Mutations in a minibinder against adenylate kinase

Target, bacterial adenylate kinase: MRLVLLGPPGVGKGTQAKQLEKKYRIPQISTGDILRASLRDGTPLGLRAKSYIEKGKLVPDDVIINLIRERLQKNDCKNGFILDGFPRSIPQAEALDIMLNELNTPLHSVVNIEVPGEKIINRLKNRRICRKCAKDFNLITNPPPADMKCPECGGEIFQRNDDKEVTIQNRLAVYDKETAPLIEYYSGKKILRTVNGYNKHEEVHDSIIMVLEGVH

Starting binder: QSDPIEQAQNQLNVFLEQFLDGDNPEEDRELANEIVEIIAEELGLDAEEYRELKEYAEAWVEEFQ

The two are predicted to dock like this:
């Protein structure tokens, strides 16, 4: 099972990735985590990325693709993987397709977790988070304790600055410009699977399993 | 010449915009901290500038979530 997850900010994509990782026993692959490990270990690819970071320049797609290529060849990826956070552009999606073809490991599906923008705005503006452990709450669906102290760690519970409605609208606009075109790209390749993301996490997870395993 | 901390913040913005996805705040924070170390060393930031860059990165991670 070789997957890419797509969805707007606040859709719960990371939670779904973790549930799929457990279900299929395939690793969630974060490009950020791969890069961090490579930087720490001082690998050749990590040193190349470091030189771009030092100059304040974007890390080239070929460096990122090769980091992913190295990661996908590890034994824990033999049954598949979940890419989260990559690709983020059409050139990256094209480069990913070329690389996966070279490995003879084409994507099984691209899962698009869809939620109407109005629903994203409502979810995020009611979101509260523990400053210490990052546990999520929602004033409507999973309210924090009345004293605004995290029951897990005792940290302060607060609203993030980017959960304000104007900020949420701006983040959705960025998503539409950068990531939504990938929906059309993968639909054209007939591997896009769309699910309704406006439900409880367990129901969204069940919907994803249904589209991945085929109702037919 | 640019203020070293302003230059550091600008360089940090480029990288964090490229790589943070907001779905795993612990992983995002760890990556941001690694990048802060790289930029601080490259620009020769002093202790106060380094502390300011770390606080900027933490606010960025919290705001992105």
């Amino acid at each position: 099972m070789r997957l890419v997850l797509l969805g707007p900010p606040g859709v719960g994509k990371g939670t779904q990735a973790k549930q799929l990782e457990k279900k299929y026993r395939i690793p969630q692959i974060s490009t950020g985590d791969i890069l961090r490990a490579s930087l720490r270990d001082g690998t050749p690819l990590g040193l190349r990325a470091k030189s771009y970071i030092e100059k304040g320049k974007l890390v080239p797609d070929d460096v990122i693709i090769n980091l992913i290529r190295e990661r996908l060849q590890k034994n824990d990826c033999k049954n598949g993987f979940i890419l989260d956070g990559f690709p983020r552009s059409i050139p990256q999606a094209e480069a990913l397709d070329i690389m996966l073809n070279e490995l003879n490991t084409p994507l099984h599906s691209v899962v698009n977790i869809e939620v109407p923008g109005e629903k994203i705005i409502n979810r995020l503006k009611n979101r509260r988070i523990c400053r210490k452990c990052a546990k999520d709450f929602n004033l409507i669906t999973n309210p924090p304790p009345a004293d605004m102290k995290c029951p897990e760690c005792g940290g302060e519970i607060f609203q993030r600055n980017d959960d304000k409605e104007v900020t949420i609208q701006n983040r959705l606009a960025v998503y539409d410009k950068e990531t939504a075109p990938l929906i059309e790209y993968y639909s054209g390749k007939k591997i896009l699977r769309t699910v309704n993301g406006y439900n409880k996490h367990e129901e969204v997870h069940d919907s994803i399993i249904m589209v991945l395993e085929g109702v037919h | 010449q640019s203020d070293p901390i302003e230059q550091a913040q600008n360089q940090l913005n480029v990288f964090l915009e490229q790589f943070l996805d907001g779905d795993n705040p612990e992983e995002d924070r760890e990556l941001a901290n690694e990048i802060v170390e790289i930029i601080a060393e490259e620009l020769g930031l002093d202790a106060e500038e380094y502390r300011e860059l770390k606080e900027y990165a933490e606010a960025w991670v919290e705001e992105f979530q």

All structures and binding outcomes described here were predicted by computation, and none was measured.

1. The first variant put methionine in place of Phe15, which had rested on target Leu35 and Ile53, and lysine in place of Glu42, which had faced target Glu54. The pair seemed to help predicted binding and became the running best. Binder Met15 met target Ile53, Gly56 and Lys57, while Lys42 stayed against Glu54. Relief of repulsion between the glutamates probably contributed, though neither mutation was tested alone.

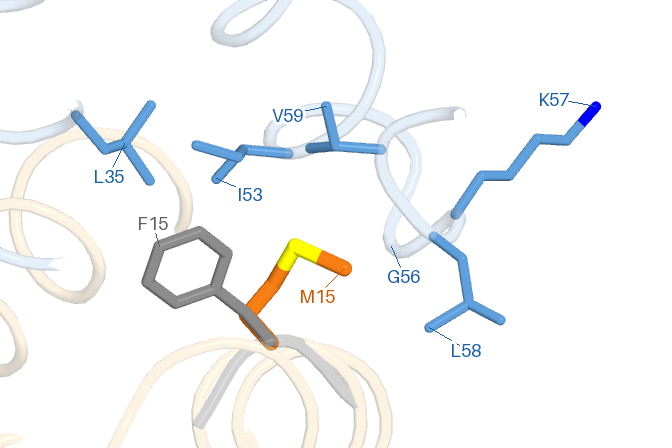
Methionine (orange) in place of Phe15 (gray), with target residues including Leu35, Ile53, Gly56 and Lys57 in blue. Here and below, any dashes link polar atoms that lie close in one sampled model; only those that persist from model to model count as bonds in the text.

2. Next came histidine in place of Asn24, a loop residue that grazed target Lys18, Gln28 and Asp84, and arginine in place of Lys42, beside target Glu54. With these mutations, predicted binding weakened sharply. No reliable complex emerged, leaving the cause unexplained.

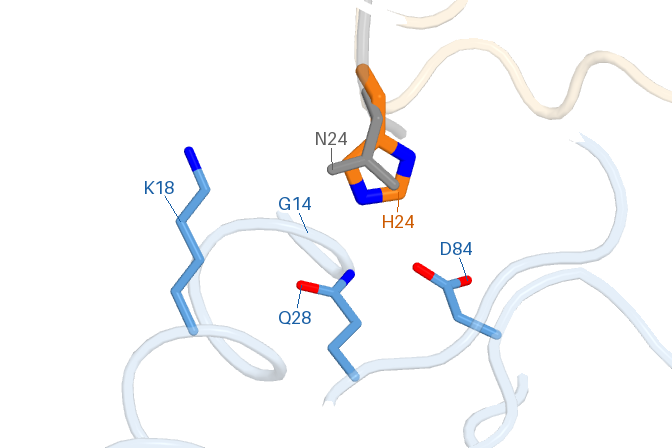
Histidine in place of Asn24, near target Lys18, Gln28 and Asp84.

3. This variant had glutamate in place of Val14, which lay on target Leu58, and asparagine in place of the terminal Gln65, whose backbone hydrogen-bonded to target Arg171. Predicted affinity was compromised. Binder Glu14 only brushed the target, and the terminal bond moved to target Arg160. A carboxylate is probably a poor partner for leucine's nonpolar surface.

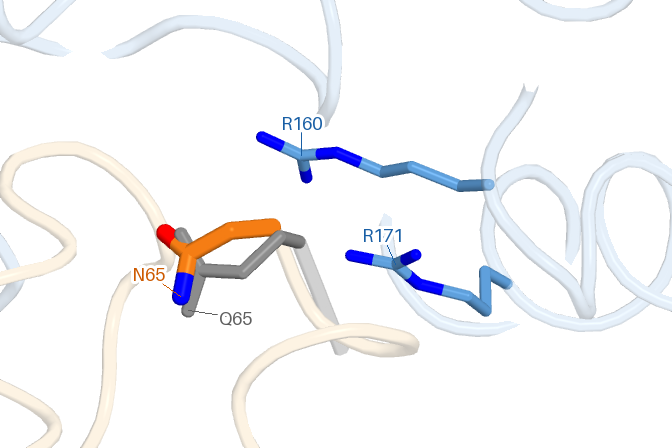
Asparagine in place of Gln65, with target Arg160 and Arg171.

4. Leucine in place of Gln11, which hydrogen-bonded to the backbone of target Glu54, accompanied aspartate in place of Asn24, near target Asp84, and histidine in place of Gln65, at target Arg171. Under these mutations, computed affinity moved steeply downward. The binder could not be placed with confidence. Leucine's side chain cannot hydrogen-bond, and aspartate might repel target Asp84, but both explanations remained conjecture.

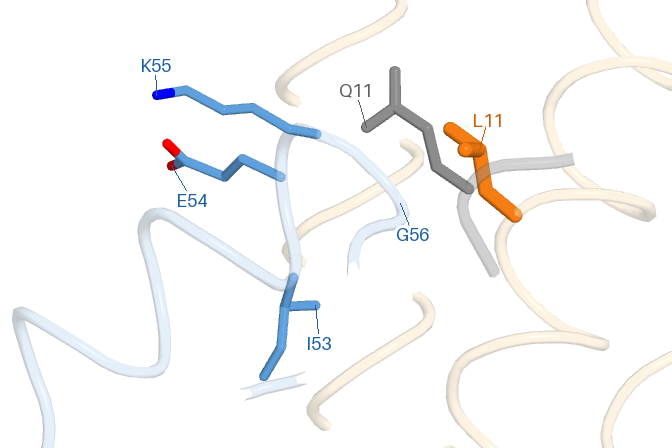
Leucine in place of Gln11, beside target Glu54, Lys55 and Gly56.

5. The binder received tyrosine in place of Gln18, which hydrogen-bonded to the backbone of target Val59; asparagine in place of Glu27, beside target Asp33; and threonine in place of Ile38, which covered target Leu39, Lys50, Ile53 and Glu54. The set seemed to hurt predicted binding badly. No dependable pose resulted, though losing glutamine's bond or isoleucine's nonpolar bulk could have been responsible.

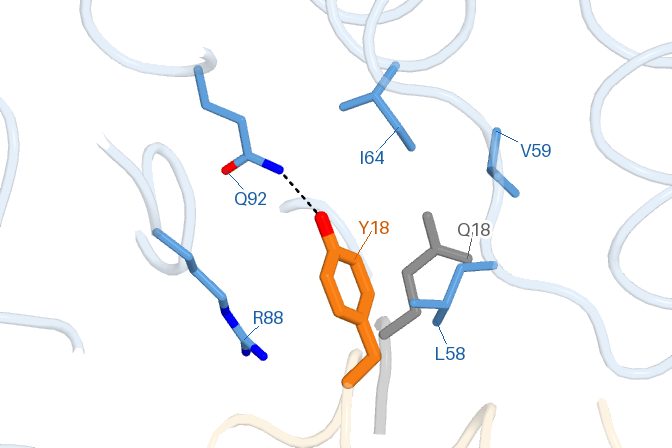
Tyrosine in place of Gln18, with target Leu58, Val59 and Arg88.

6. Threonine went in place of Asp21, a loop residue near target Asp84, and arginine in place of both Glu62 and Glu63 in the third helix. Glu62 had made a backbone hydrogen bond to target Arg160, and Glu63 had grazed target Asp162 and Arg171. With these mutations, predicted binding improved, giving a new running best. Binder Arg62 kept its bond, while Arg63 lay against target Asp162 and formed backbone hydrogen bonds to Arg160, Asp162 and Arg171. Removing negative charge near the target's aspartates plausibly helped.

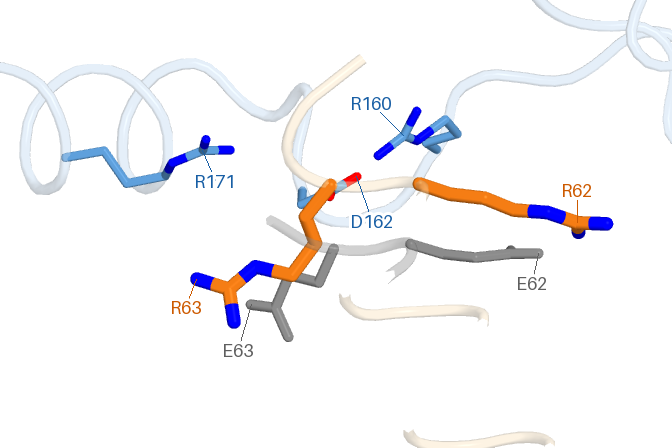
Arginine in place of Glu62 and Glu63, with target Arg160, Asp162 and Arg171.

7. This variant combined tyrosine in place of Val14, which touched target Gly56 and Leu58; asparagine in place of Glu27, beside target Asp33; and serine in place of Glu30, salt-bridged to target Arg36. Modelled affinity was reduced. Binder Asn27 gained a hydrogen bond to target Asp33, but Tyr14 and Ser30 made only slight contact. The lost packing and salt bridge may have outweighed that gain.

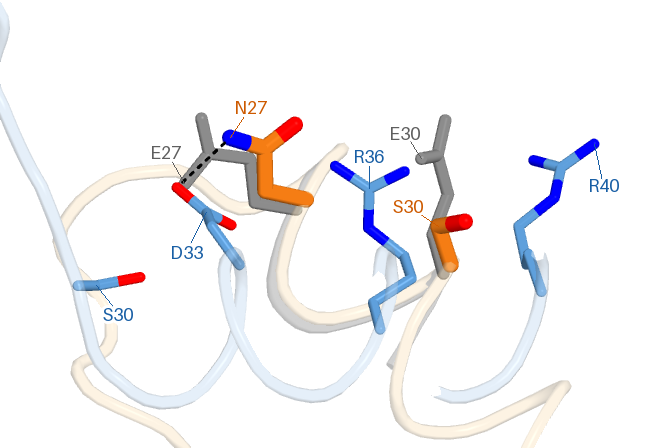
Asparagine in place of Glu27 and serine in place of Glu30, with target Asp33, Arg36 and Arg40.

8. Methionine in place of Phe19, which sat among target Leu35, Val59 and Ile64, came with glutamine in place of Asp23, salt-bridged to target Lys13, and valine in place of Ile38, against target Leu39 and Lys50. Under this combination, predicted affinity fell far. The pose was uncertain, so reduced hydrophobic packing and a broken charge pair could only be suspected.

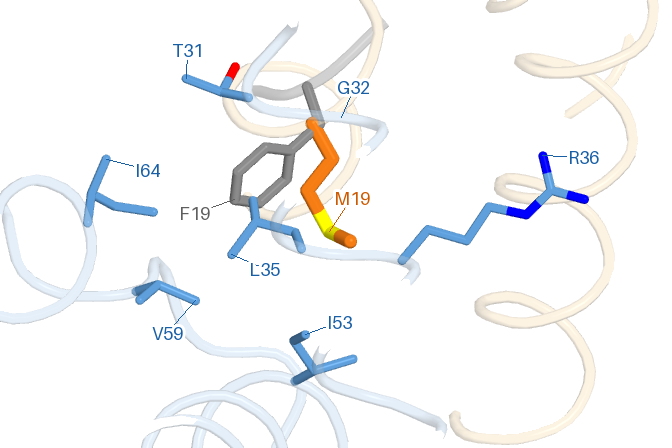
Methionine in place of Phe19, among target Leu35, Val59 and Ile64.

9. The first helix took glutamate in place of Gln11, bonded to the backbone of target Glu54, and tryptophan in place of Met15, on target Ile53, Gly56 and Lys57. The pair appeared very harmful to predicted binding. Binder Trp15 reached target Tyr52 and Val59, but Glu11 lost the hydrogen bond, as expected of a side chain with no donor. That loss, the indole's bulk, or both may have been responsible.

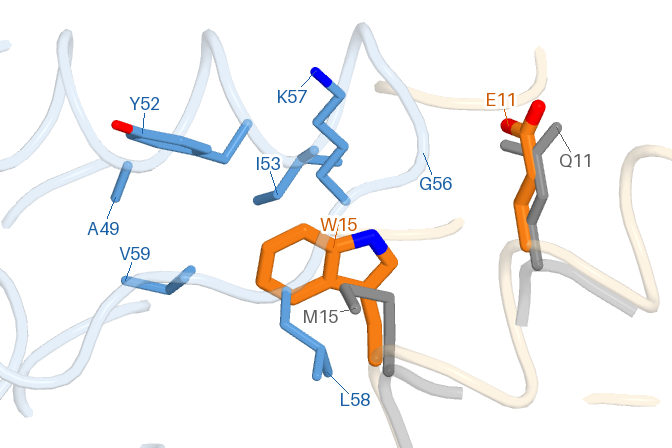
Tryptophan in place of Met15 and glutamate in place of Gln11, with target Tyr52, Ile53, Gly56 and Val59.

10. Valine went in place of Phe19, which touched target Leu35, Val59 and Ile64, and asparagine in place of Arg62, bonded through its backbone to target Arg160. With these mutations, computed binding weakened greatly. Binder Val19 reached only target Leu35, and Asn62 lost the bond. Valine was probably too short to span the hydrophobic patch.

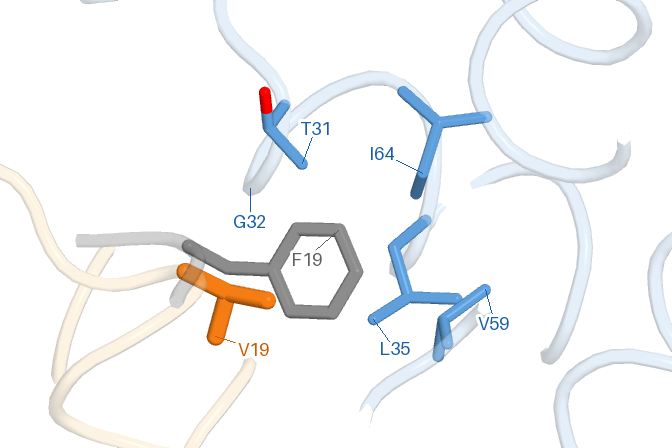
Valine in place of Phe19, with target Leu35, Val59 and Ile64.

11. This variant had leucine in place of Glu34, which touched target Arg36 and salt-bridged to Arg40, and phenylalanine in place of Arg62, at target Arg160. Predicted affinity was essentially unaltered, and the running best stood. Binder Leu34 lay on target Arg36 and Leu39, Phe62 kept the backbone bond, and binder Arg63 gained a salt bridge to target Asp162. The new contacts may have offset the lost charge pair.

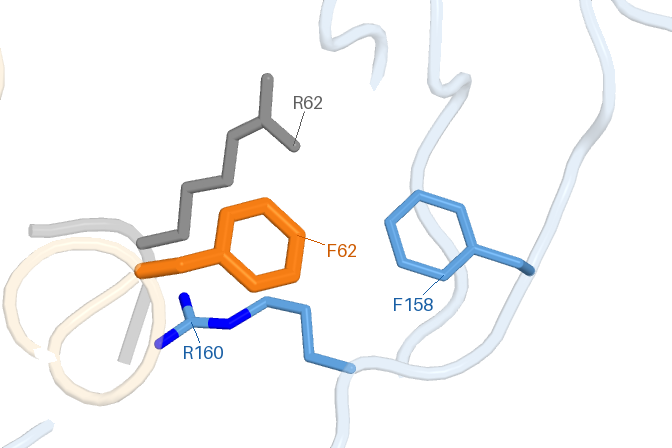
Phenylalanine in place of Arg62, beside target Phe158 and Arg160.

12. Tyrosine in place of Phe19, on target Leu35, Val59 and Ile64, joined leucine in place of Glu30 and asparagine in place of Glu34, the salt-bridge partners of target Arg36 and Arg40. Under these mutations, modelled affinity dropped steeply. The binder shifted, both bridges disappeared, and its Tyr19 hydrogen-bonded to the backbone of target Val59 but left Ile64. New salt bridges elsewhere apparently did not compensate.

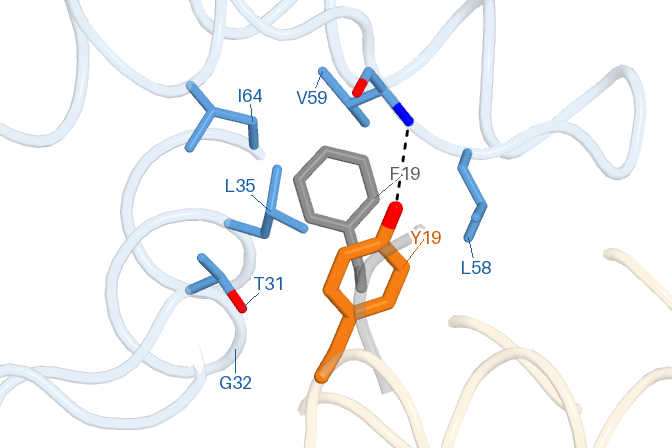
Tyrosine in place of Phe19, with target Leu35, Leu58, Val59 and Ile64.

13. Next came tryptophan in place of Val14, on target Gly56 and Leu58, and glutamate in place of Asp23, which touched target Gly14 and salt-bridged to Lys13. The pair seemed to hurt predicted binding severely. Binder Trp14 made little contact, and Glu23 bonded to the backbone of target Gly14 but lost the bridge. That pairing may depend on side-chain length as well as charge.

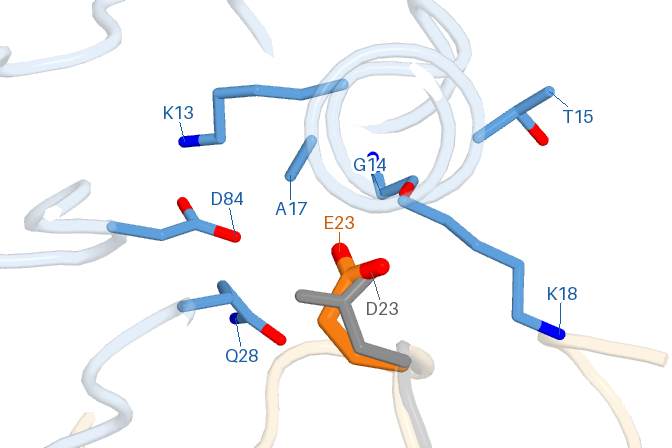
Glutamate in place of Asp23, with the old binder laid onto the new pose, near target Lys13, Gly14 and Asp84.

14. Phenylalanine went in place of Gln18, which engaged target Leu58, Val59 and Arg88, and methionine in place of Arg62, at target Arg160. With these mutations, predicted binding became much weaker. No trustworthy pose was found. As in variant 5, an aromatic ring had replaced a hydrogen-bonding amide, which suggested, without isolating it, a need for glutamine.

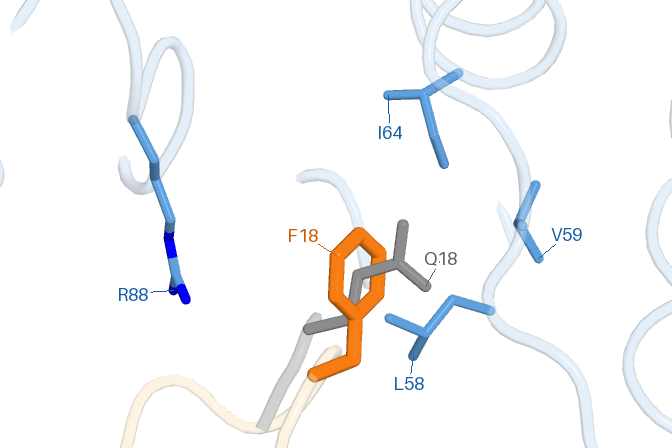
Phenylalanine in place of Gln18, with target Leu58, Val59 and Arg88.

15. Tyrosine in place of Phe19, on target Leu35, Val59 and Ile64, was paired with aspartate in place of Glu34, salt-bridged to target Arg40. Computed affinity was compromised. Binder Asp34 kept the bridge, and Tyr19 bonded to the backbone of target Val59, while binder Gln18 lost its bond there and Gln11 lost its own to target Glu54. The hydroxyl may have displaced an existing partner.

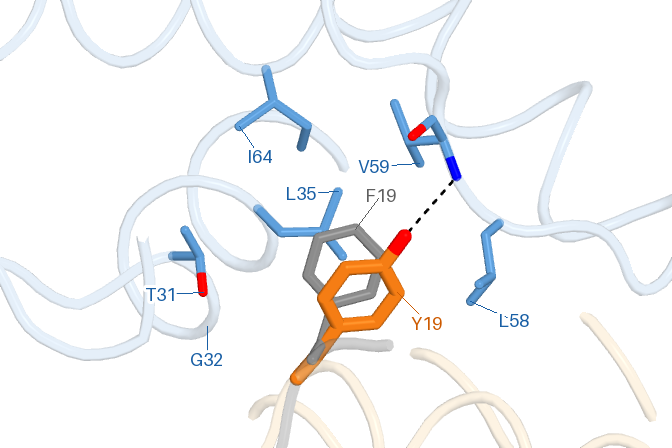
Tyrosine in place of Phe19, near target Leu35, Leu58 and Val59.

16. This variant had valine in place of Met15, on target Ile53, Gly56 and Lys57; valine in place of Leu20, a loop residue without lasting target contact; and methionine in place of Glu34, at target Arg36 and Arg40. Under these mutations, predicted affinity moved upward, giving a new running best. Binder Val15 touched only target Ile53, Met34 lay along target Arg36, Leu39 and Arg40, and binder Phe19 added target Thr31 and Gly32. Methionine plausibly suited the leucine and the arginines' aliphatic stems, though no mutation could be credited alone.

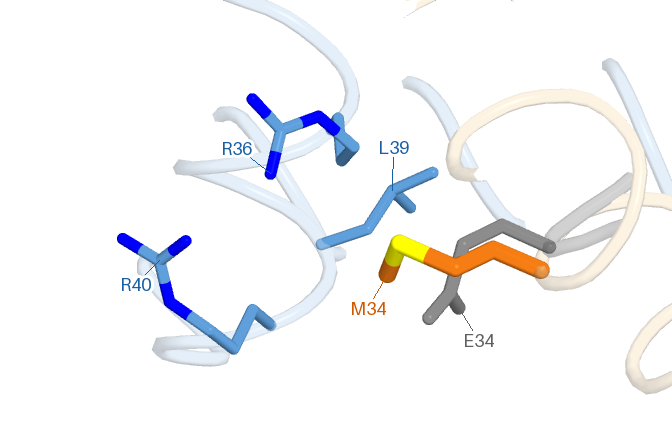
Methionine in place of Glu34, with target Arg36, Leu39 and Arg40.

Variant 16 was the overall best, predicted to bind far better than the start, through a confidently modelled interface. It carried the new residues Val15, Val20, Thr21, Met34, Lys42, Arg62 and Arg63.

Final binder: QSDPIEQAQNQLNVVLEQFVTGDNPEEDRELANMIVEIIAEKLGLDAEEYRELKEYAEAWVRRFQ

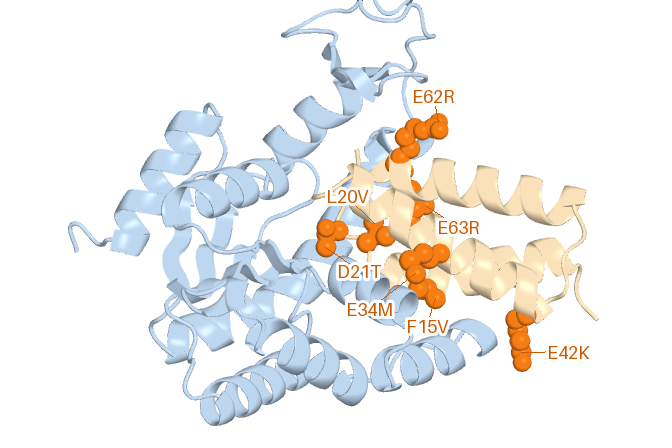
The final complex, with the target pale blue, the binder pale orange and side chains that differ from the start as orange spheres.

The predictions favor a binder with Phe19 on target Leu35, Val59 and Ile64, and with Gln11 and Gln18 hydrogen-bonding to the target backbone at Glu54 and Val59. They favor modest nonpolar side chains at binder positions 14 and 15, against target Leu58 and Ile53, and Leu31, Met34, Ile35 and Ile38 along the binder's second helix. Binder Asp23 and Glu30 supply salt bridges to target Lys13 and Arg36, while neutral or positive residues appear preferable at binder positions 21, 42 and 63, near target acids. The predictions disfavor aromatic rings at binder positions 14 and 18, tryptophan at 15, and every tested replacement of Gln11, Phe19 or Asp23. Because mutations always came in groups, each preference remains an inference.